# Mutational analysis of a nanobody designed against an HTH LytTR-type domain

The target was an HTH LytTR-type domain-containing protein from Planococcaceae.

Target sequence: MEQLTASRFLTVRQEEDWKPLRLSAITHVESLHKKTWVYADGEAYSVSHPLKDLERRLPEDFVRIHRSFIVNLLAVERITRDLASNLVMVLVDGSELPVGQSYVAEVKRVLGM

Starting nanobody, numbered sequentially along the chain: QVQLQESGGGLVQAGGSLRLSCAASGSDVSRYNMGWYRQAPGKEREFVAGINRNGITIYADSVKGRFTISRDNDTVYLQMNSLKPEDTAVYYCAATRGGWSLNDEFIDYWGQGTQVTVSS

Co-folded model of the target and the binder:
């Protein structure tokens, strides 16, 4: 039995309104200056939840890769290394997000690396 | 290697406007997100505005509605309207391949800064 669930959307604030974002439209989430920013459909939206809470609420396609980032694995175009040999997620929107050292083992496990 | 050079700072009366420019030169500048930070004397450097390589813009709450960041190839602009004395600071251009958190992990290059002074 399949049904629409609340987990198919993440509701964000846009000024005085609430906007339901489709999870498939989200590329990544970033912690910046005590705010959490959700990037979707060429826009950035703020939410009140810290990454720790979003990590638990978002489906398994969303993986914490850094103290500052959660990435939608479905938005990853490729994985490469920077000049310092850190793993870097290259997203379909062109973003290049580093995998934090303490996250490398789990990221490799999830991605079968 | 990317080099960033700011210009357009100066002295302006409260309520006035300034337009800052940041010329970026070097290899593959187009893959970088560009942004502005500012630092007032005795305070920590703070994020002002950013524009990613795809045109997504993000603003600090303190400047939203007054400042507009834009990009034309290798040059990034910050249009600052309705300036207030609290906008007085050295403004730094920054380039990053990732996010906007202030540290070496994210900010790959900094400009040398341009002074903006807003008198009451």
């Amino acid at each position: 039995m399949e049904q629409l669930t609340a987990s198919r959307f993440l509701t964000v604030r846009q000024e005085e309104d609430w906007k339901p974002l489709r999870l498939s439209a989200i590329t990544h989430v970033e912690s910046l200056h005590k705010k959490t920013w959700v990037y979707a459909d060429g826009e950035a939206y703020s939410v009140s939840h810290p990454l720790k809470d979003l990590e638990r609420r978002l489906p398994e396609d969303f993986v914490r890769i850094h103290r500052s980032f959660i990435v939608n694995l479905l938005a990853v175009e490729r994985i490469t290394r920077d000049l310092a040999s850190n793993l870097v997620m290259v997203l379909v929107d062109g973003s290049e997000l580093p995998v934090g050292q303490s996250y490398v083992a789990e990221v490799k496990r999830v991605l079968g690396m | 290697q990317v080099q960033l050079q700011e210009s357009g700072g100066g002295l302006v009366q409260a309520g006035g406007s300034l337009r800052l420019s940041c010329a970026a030169s070097g290899s593959d500048v187009s893959r970088y997100n560009m942004g502005w930070y500012r630092q007032a004397p005795g305070k920590e450097r703070e994020f002002v505005a950013g524009i990613n390589r795809n045109g997504i813009t993000i603003y600090a709450d303190s400047v939203k509605g007054r400042f507009t960041i834009s990009r034309d190839n290798d040059t990034v602009y910050l249009q600052m309207n309705s300036l207030k004395p609290e906008d007085t600071a050295v403004y730094y251009c920054a380039a990053t391949r990732g996010g906007w958190s202030l540290n070496d992990e994210f900010i790959d290059y900094w400009g040398q800064g341009t002074q903006v002074t807003v008198s009451s």

All structures and effects on binding were computed with a structure prediction model, and none was measured.

1. Mutating tyrosine 59 to leucine in CDR2, with tryptophan 100 to phenylalanine and leucine 102 to phenylalanine in CDR3, raised predicted affinity. The contacts did not explain the gain, since they were unchanged. Residue 59 grazed target Trp37, residue 100 lay against target Leu32 with a backbone hydrogen bond to Glu30, and residue 102 had no consistent partner. All three mutations entered the reference, the best design so far.

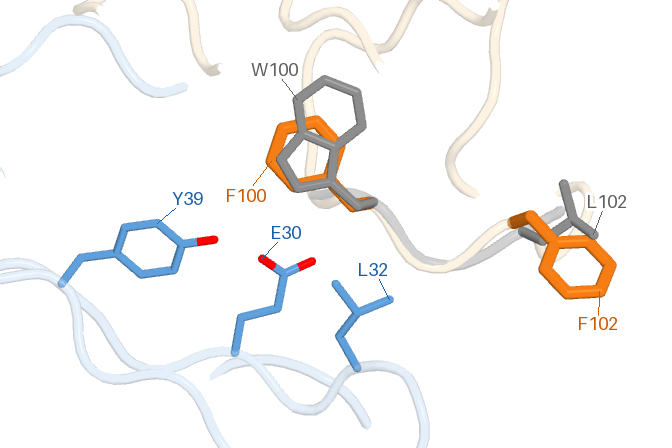
Tryptophan 100 to phenylalanine and leucine 102 to phenylalanine near target Glu30, Leu32 and Tyr39, with old side chains gray, new ones orange and target residues blue. Throughout, dashed lines are the polar contacts of just the one model drawn; a bond that most other predictions lack is treated as absent in the text.

2. With tyrosine 32 to asparagine in CDR1, predicted affinity rose again. Neither side chain contacted the target consistently, so the effect was probably indirect, through the seating of CDR3. Binder Phe100 now rested on target Val88 and Glu96, and the backbone of binder Gly99 gained a hydrogen bond to Glu96, although binder Phe106 left target His66. Asn32 was carried forward.

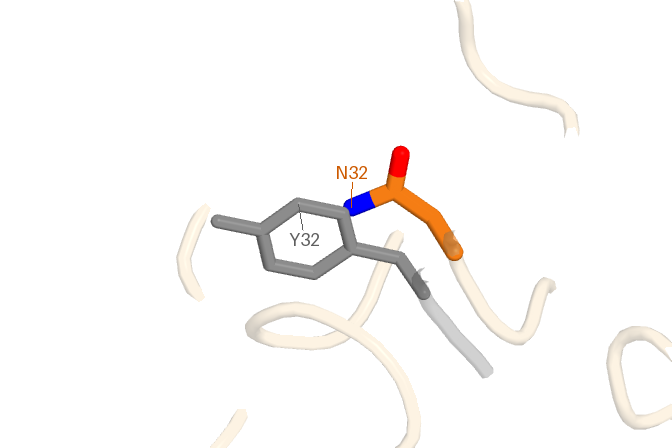
Tyrosine 32 to asparagine, with no target residue close enough to be drawn.

3. Phenylalanine 102 to threonine caused a large fall in predicted affinity. In the updated reference, Phe102 lay against target Leu32, whereas the mutant could not be placed reliably on the target. A short, polar side chain may have been unable to cover that leucine or support the loop.

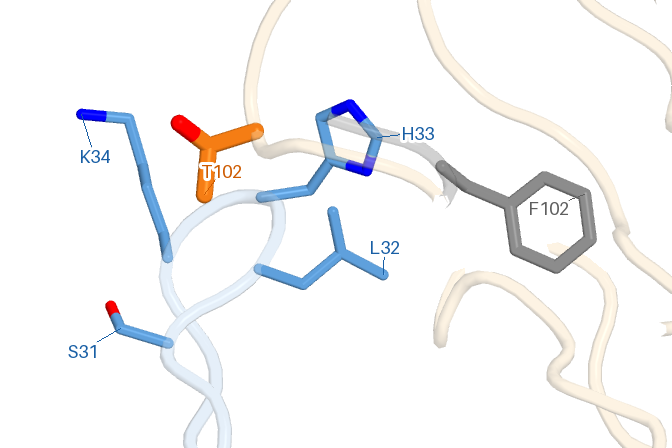
Phenylalanine 102 to threonine, laid onto the reference pose near target Ser31, Leu32 and His33.

4. When glycine 99 was changed to aspartate in CDR3, predicted affinity fell sharply. The glycine backbone had hydrogen-bonded to target Glu96, including a main-chain pairing, but the aspartate only brushed Gly94 and Glu96. A new hydrogen bond from binder Glu105 to target His66 did not compensate. The added bulk and a negative charge beside a glutamate probably hindered close approach.

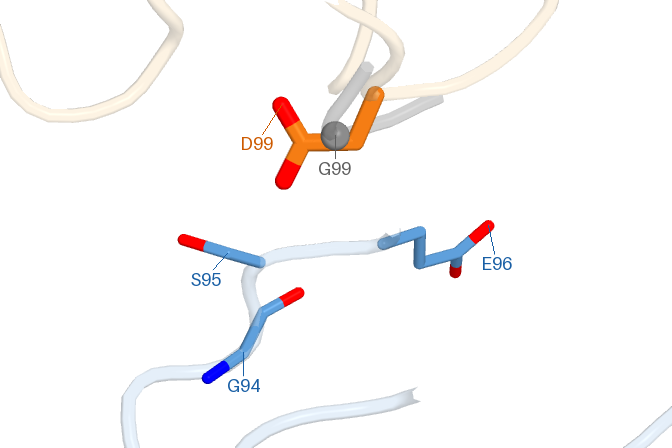
Glycine 99 to aspartate beside target Gly94, Ser95 and Glu96.

5. Serine 101 to glycine lowered predicted affinity. The serine had hydrogen-bonded to target Glu30 and leaned on Phe69, and glycine kept only faint contact with either. Binder Gly99 also lost its main-chain pairing with target Glu96, suggesting that the serine helped to hold the neighbouring backbone in place.

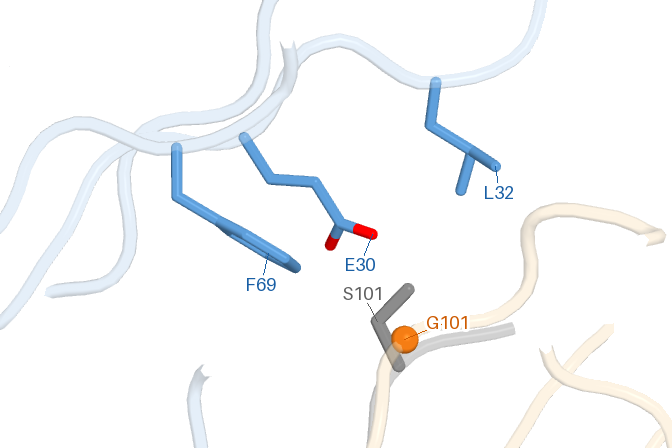
Serine 101 to glycine near target Glu30, Leu32 and Phe69.

6. Predicted affinity fell steeply after mutation of phenylalanine 100 to isoleucine. The ring had spanned target Val88, Glu96 and Pro98, while isoleucine merely grazed the last two, and the hydrogen bonds from binder Gly99 to target Glu96 disappeared. Hydrophobicity alone was apparently insufficient, perhaps because a shorter, branched side chain could not cover the same surface.

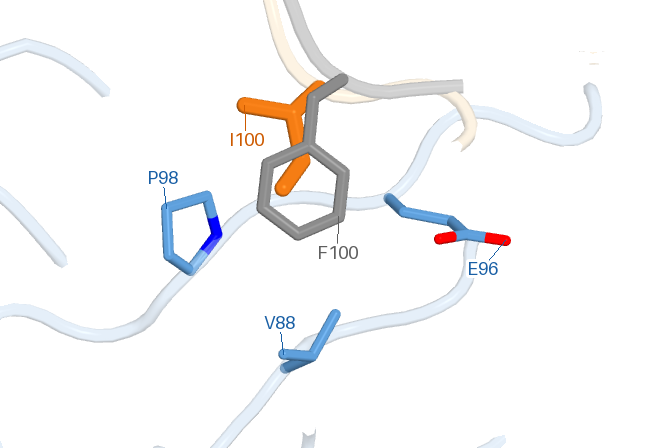
Phenylalanine 100 to isoleucine against target Val88, Glu96 and Pro98.

7. Phenylalanine 100 to glycine likewise produced a large fall in predicted affinity. Only a marginal contact with target Glu96 remained at this position, and binder Gly99 lost a hydrogen bond to the same residue. The ring thus seemed both to supply packing and to steady the adjacent backbone.

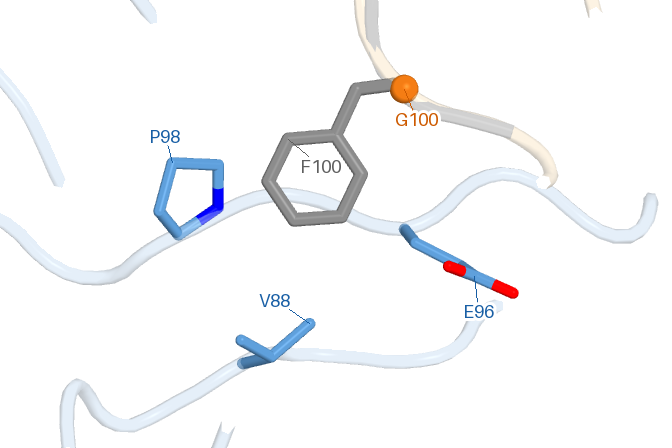
Phenylalanine 100 to glycine facing target Val88, Glu96 and Pro98.

8. Combining arginine 53 to serine in CDR2 with phenylalanine 100 to glycine and asparagine 103 to isoleucine lowered predicted affinity greatly. Ser53 lacked the arginine's salt bridge to target Glu96 and its hydrogen bond to the Gly94 backbone, and Gly100 again gave up the ring's packing. Ile103 settled against target Leu32, which the asparagine had only skimmed. Since Gly100 had caused a large fall by itself, the other two mutations could not be judged.

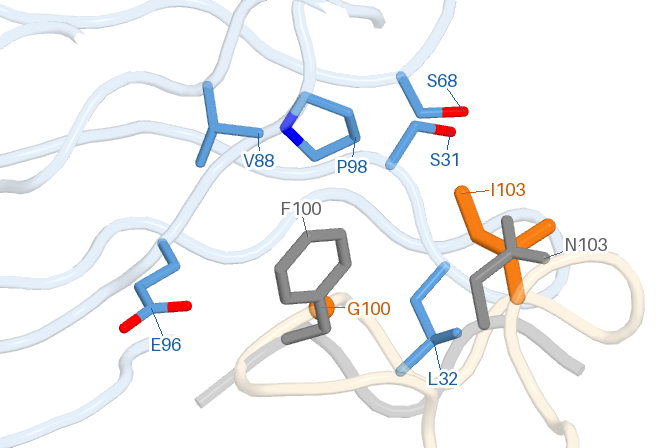
Phenylalanine 100 to glycine and asparagine 103 to isoleucine, with target Leu32, Ser68, Val88, Glu96 and Pro98.

9. Phenylalanine 102 to lysine sent predicted affinity far below that of the reference. As with threonine, no reliable binding arrangement emerged. Both results were consistent with a preference for a hydrophobic side chain beside target Leu32, and the nearby target Lys34 and Lys35 may also have repelled the new charge.

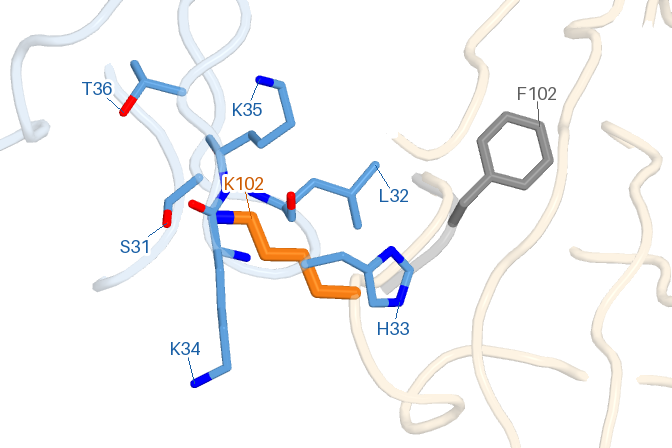
Phenylalanine 102 to lysine, laid onto the reference pose near target Leu32, His33, Lys34 and Lys35.

10. A large fall in predicted affinity followed mutation of asparagine 54 to arginine in CDR2. The asparagine's hydrogen bond to the backbone of target Asp93 gave way to packing against Asp93 and Gly94, with no salt bridge despite the opposite charges. Binder Ile58 gained target Tyr39 and Ala44, while binder Ile56 lost Ala44. The longer side chain had probably shifted CDR2 as well as breaking the bond.

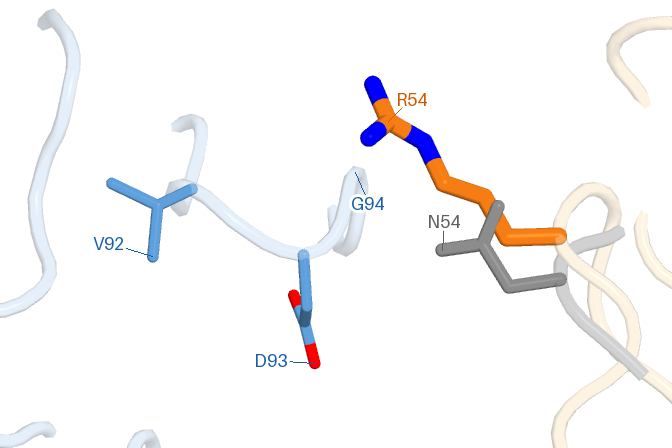
Asparagine 54 to arginine beside target Val92, Asp93 and Gly94.

11. Arginine 53 to tyrosine, isoleucine 56 to tyrosine and glutamate 105 to aspartate together reduced predicted affinity. Tyr53 lost the arginine's bonds to target Gly94 and Glu96. Tyr56 kept target Gly42 and hydrogen-bonded to Asp93, but abandoned Tyr39, Glu43 and Ala44. The shorter Asp105 did not retain the glutamate's salt bridge to target Arg67. Any of these losses could have contributed.

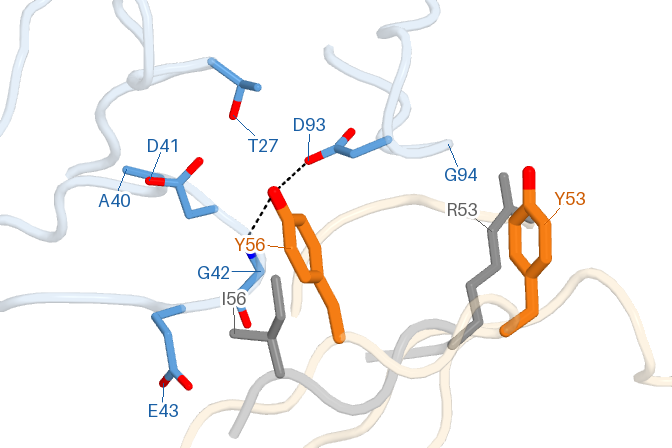
Isoleucine 56 to tyrosine and arginine 53 to tyrosine near target Gly42, Glu43, Asp93 and Gly94.

12. With leucine 59 to tyrosine, phenylalanine 100 to serine and phenylalanine 106 to tyrosine, predicted affinity fell heavily. Residue 59 still only grazed target Trp37, and Ser100 retained just a trace of contact with target Glu96. Tyr106 kept target Pro98 but exchanged Phe69 for packing and a hydrogen bond with His66. Steps 6 and 7 made loss of the ring at position 100 the likeliest cause, although it was not isolated here.

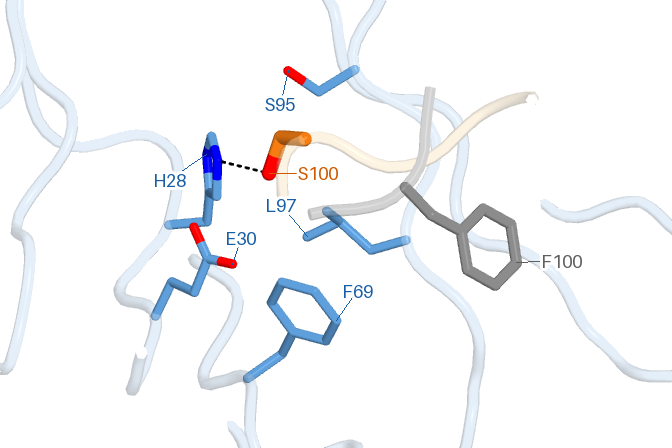
Phenylalanine 100 to serine, with the reference binder laid onto the new pose near target Glu30, Phe69, Ser95 and Leu97.

13. Asparagine 103 to isoleucine, made alone, raised predicted affinity. The asparagine had skimmed target Leu32 and Ser68, whereas isoleucine sat against Phe69. Nonpolar contact with this ring plausibly outweighed the loss of packing between binder Ile56 and target Ala44. Ile103 joined the reference, and the result suggested that its companions had caused the fall in step 8.

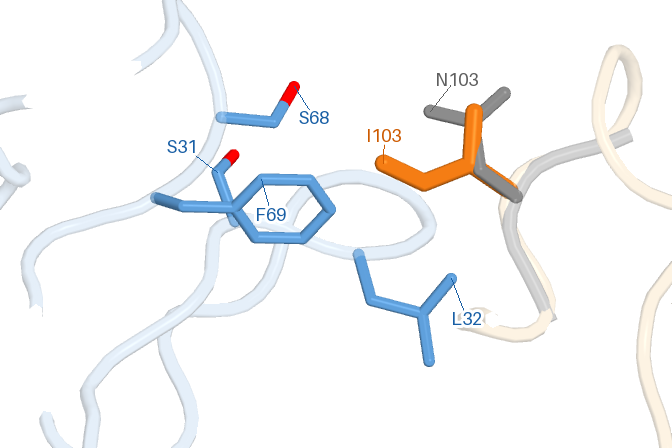
Asparagine 103 to isoleucine among target Ser31, Leu32, Ser68 and Phe69.

14. Threonine 57 to lysine in CDR2 left predicted affinity essentially unchanged. Both side chains made only glancing contact with target Ala44, as would be expected at a peripheral position. Binder Ile58 gained packing with target Tyr39, while binder Asp61 lost packing with target Lys35. The reference kept its threonine.

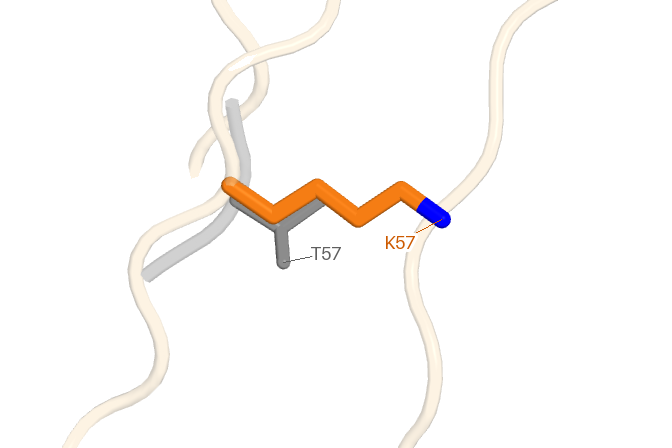
Threonine 57 to lysine, with no target residue close enough to be drawn.

15. On mutation of glycine 98 to arginine in CDR3, predicted affinity fell markedly. The arginine formed a salt bridge with target Glu96, which the glycine had only brushed, but binder Arg53 lost its hydrogen bond to the backbone of target Gly94. The new side chain may have competed with Arg53, or the loop may have needed glycine's flexibility.

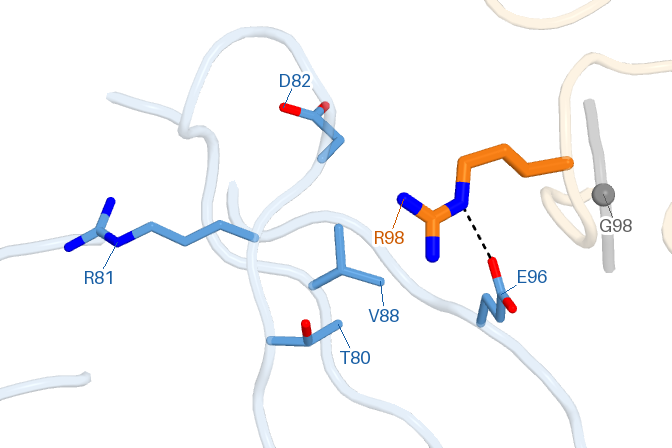
Glycine 98 to arginine near target Arg81, Asp82, Val88 and Glu96.

16. Aspartate 28 to threonine in CDR1, arginine 53 to serine and aspartate 104 to glutamate jointly lowered predicted affinity. Residue 28 had no regular target partner in either form, and residue 104 lost a faint contact with target His33. Ser53 again forfeited the bonds to target Gly94 and Glu96, the most evident loss, though not one tested separately. Binder Ile103 also moved from target Phe69 to Leu32, which binder Phe102 no longer covered.

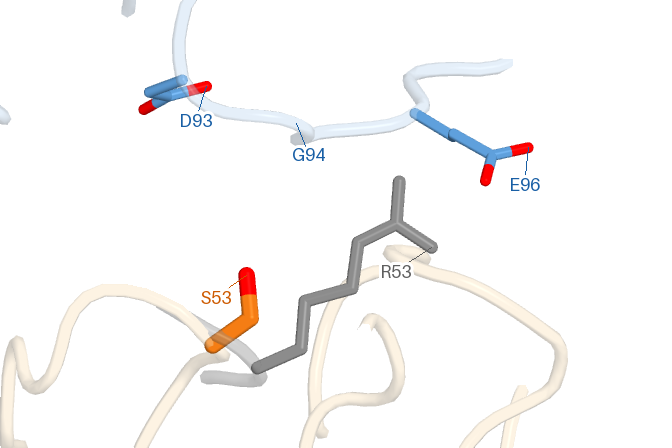
Arginine 53 to serine near target Asp93, Gly94 and Glu96.

The best design was that of step 13, which carried Asn32, Leu59, Phe100, Phe102 and Ile103. Its predicted affinity was far above that of the starting nanobody, and its interface was modelled with confidence.

Final sequence: QVQLQESGGGLVQAGGSLRLSCAASGSDVSRNNMGWYRQAPGKEREFVAGINRNGITILADSVKGRFTISRDNDTVYLQMNSLKPEDTAVYYCAATRGGFSFIDEFIDYWGQGTQVTVSS

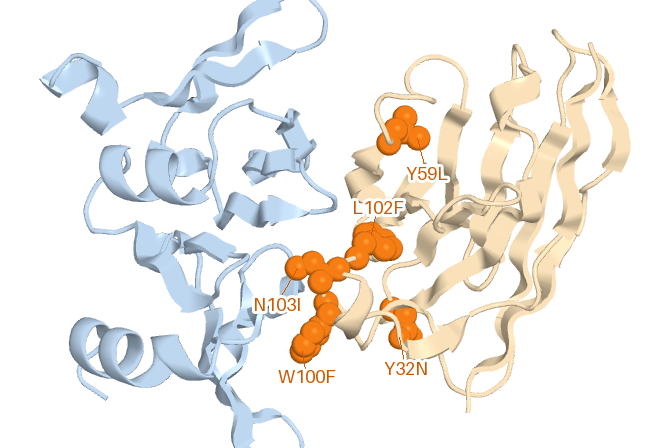
The final complex, with the target pale blue, the binder pale orange and side chains that differ from the start as orange spheres.

For this target, the predictions favored a hydrophobic CDR3 held close to the strand bearing target Glu96. The binder did best with an aromatic ring at position 100 over target Val88, Glu96 and Pro98, a large hydrophobic residue at 102 against target Leu32, and isoleucine at 103 beside Phe106 on target Phe69. Glycines at 98 and 99 appeared to allow the main-chain pairing with target Glu96, while Ser101 supplied a hydrogen bond to target Glu30. Away from the interface, asparagine was preferred to tyrosine at binder position 32.

In CDR2, the predictions favored Asn54 bonding to the backbone of target Asp93 and, on evidence from combined mutations only, Arg53 engaging target Gly94 and Glu96. Binder Ile56 and Ile58 covered the target surface around Trp37, Tyr39, Gly42 and Glu43. In the framework, binder Tyr37 and Phe47 met target His33, and Asp61 paired with target Lys35, although none of these three was varied. The changes to avoid were smaller, non-aromatic residues at binder position 100, polar or charged ones at 102, loss of the serine at 101, and charged side chains at 54, 98 or 99, even where they offered a new salt bridge.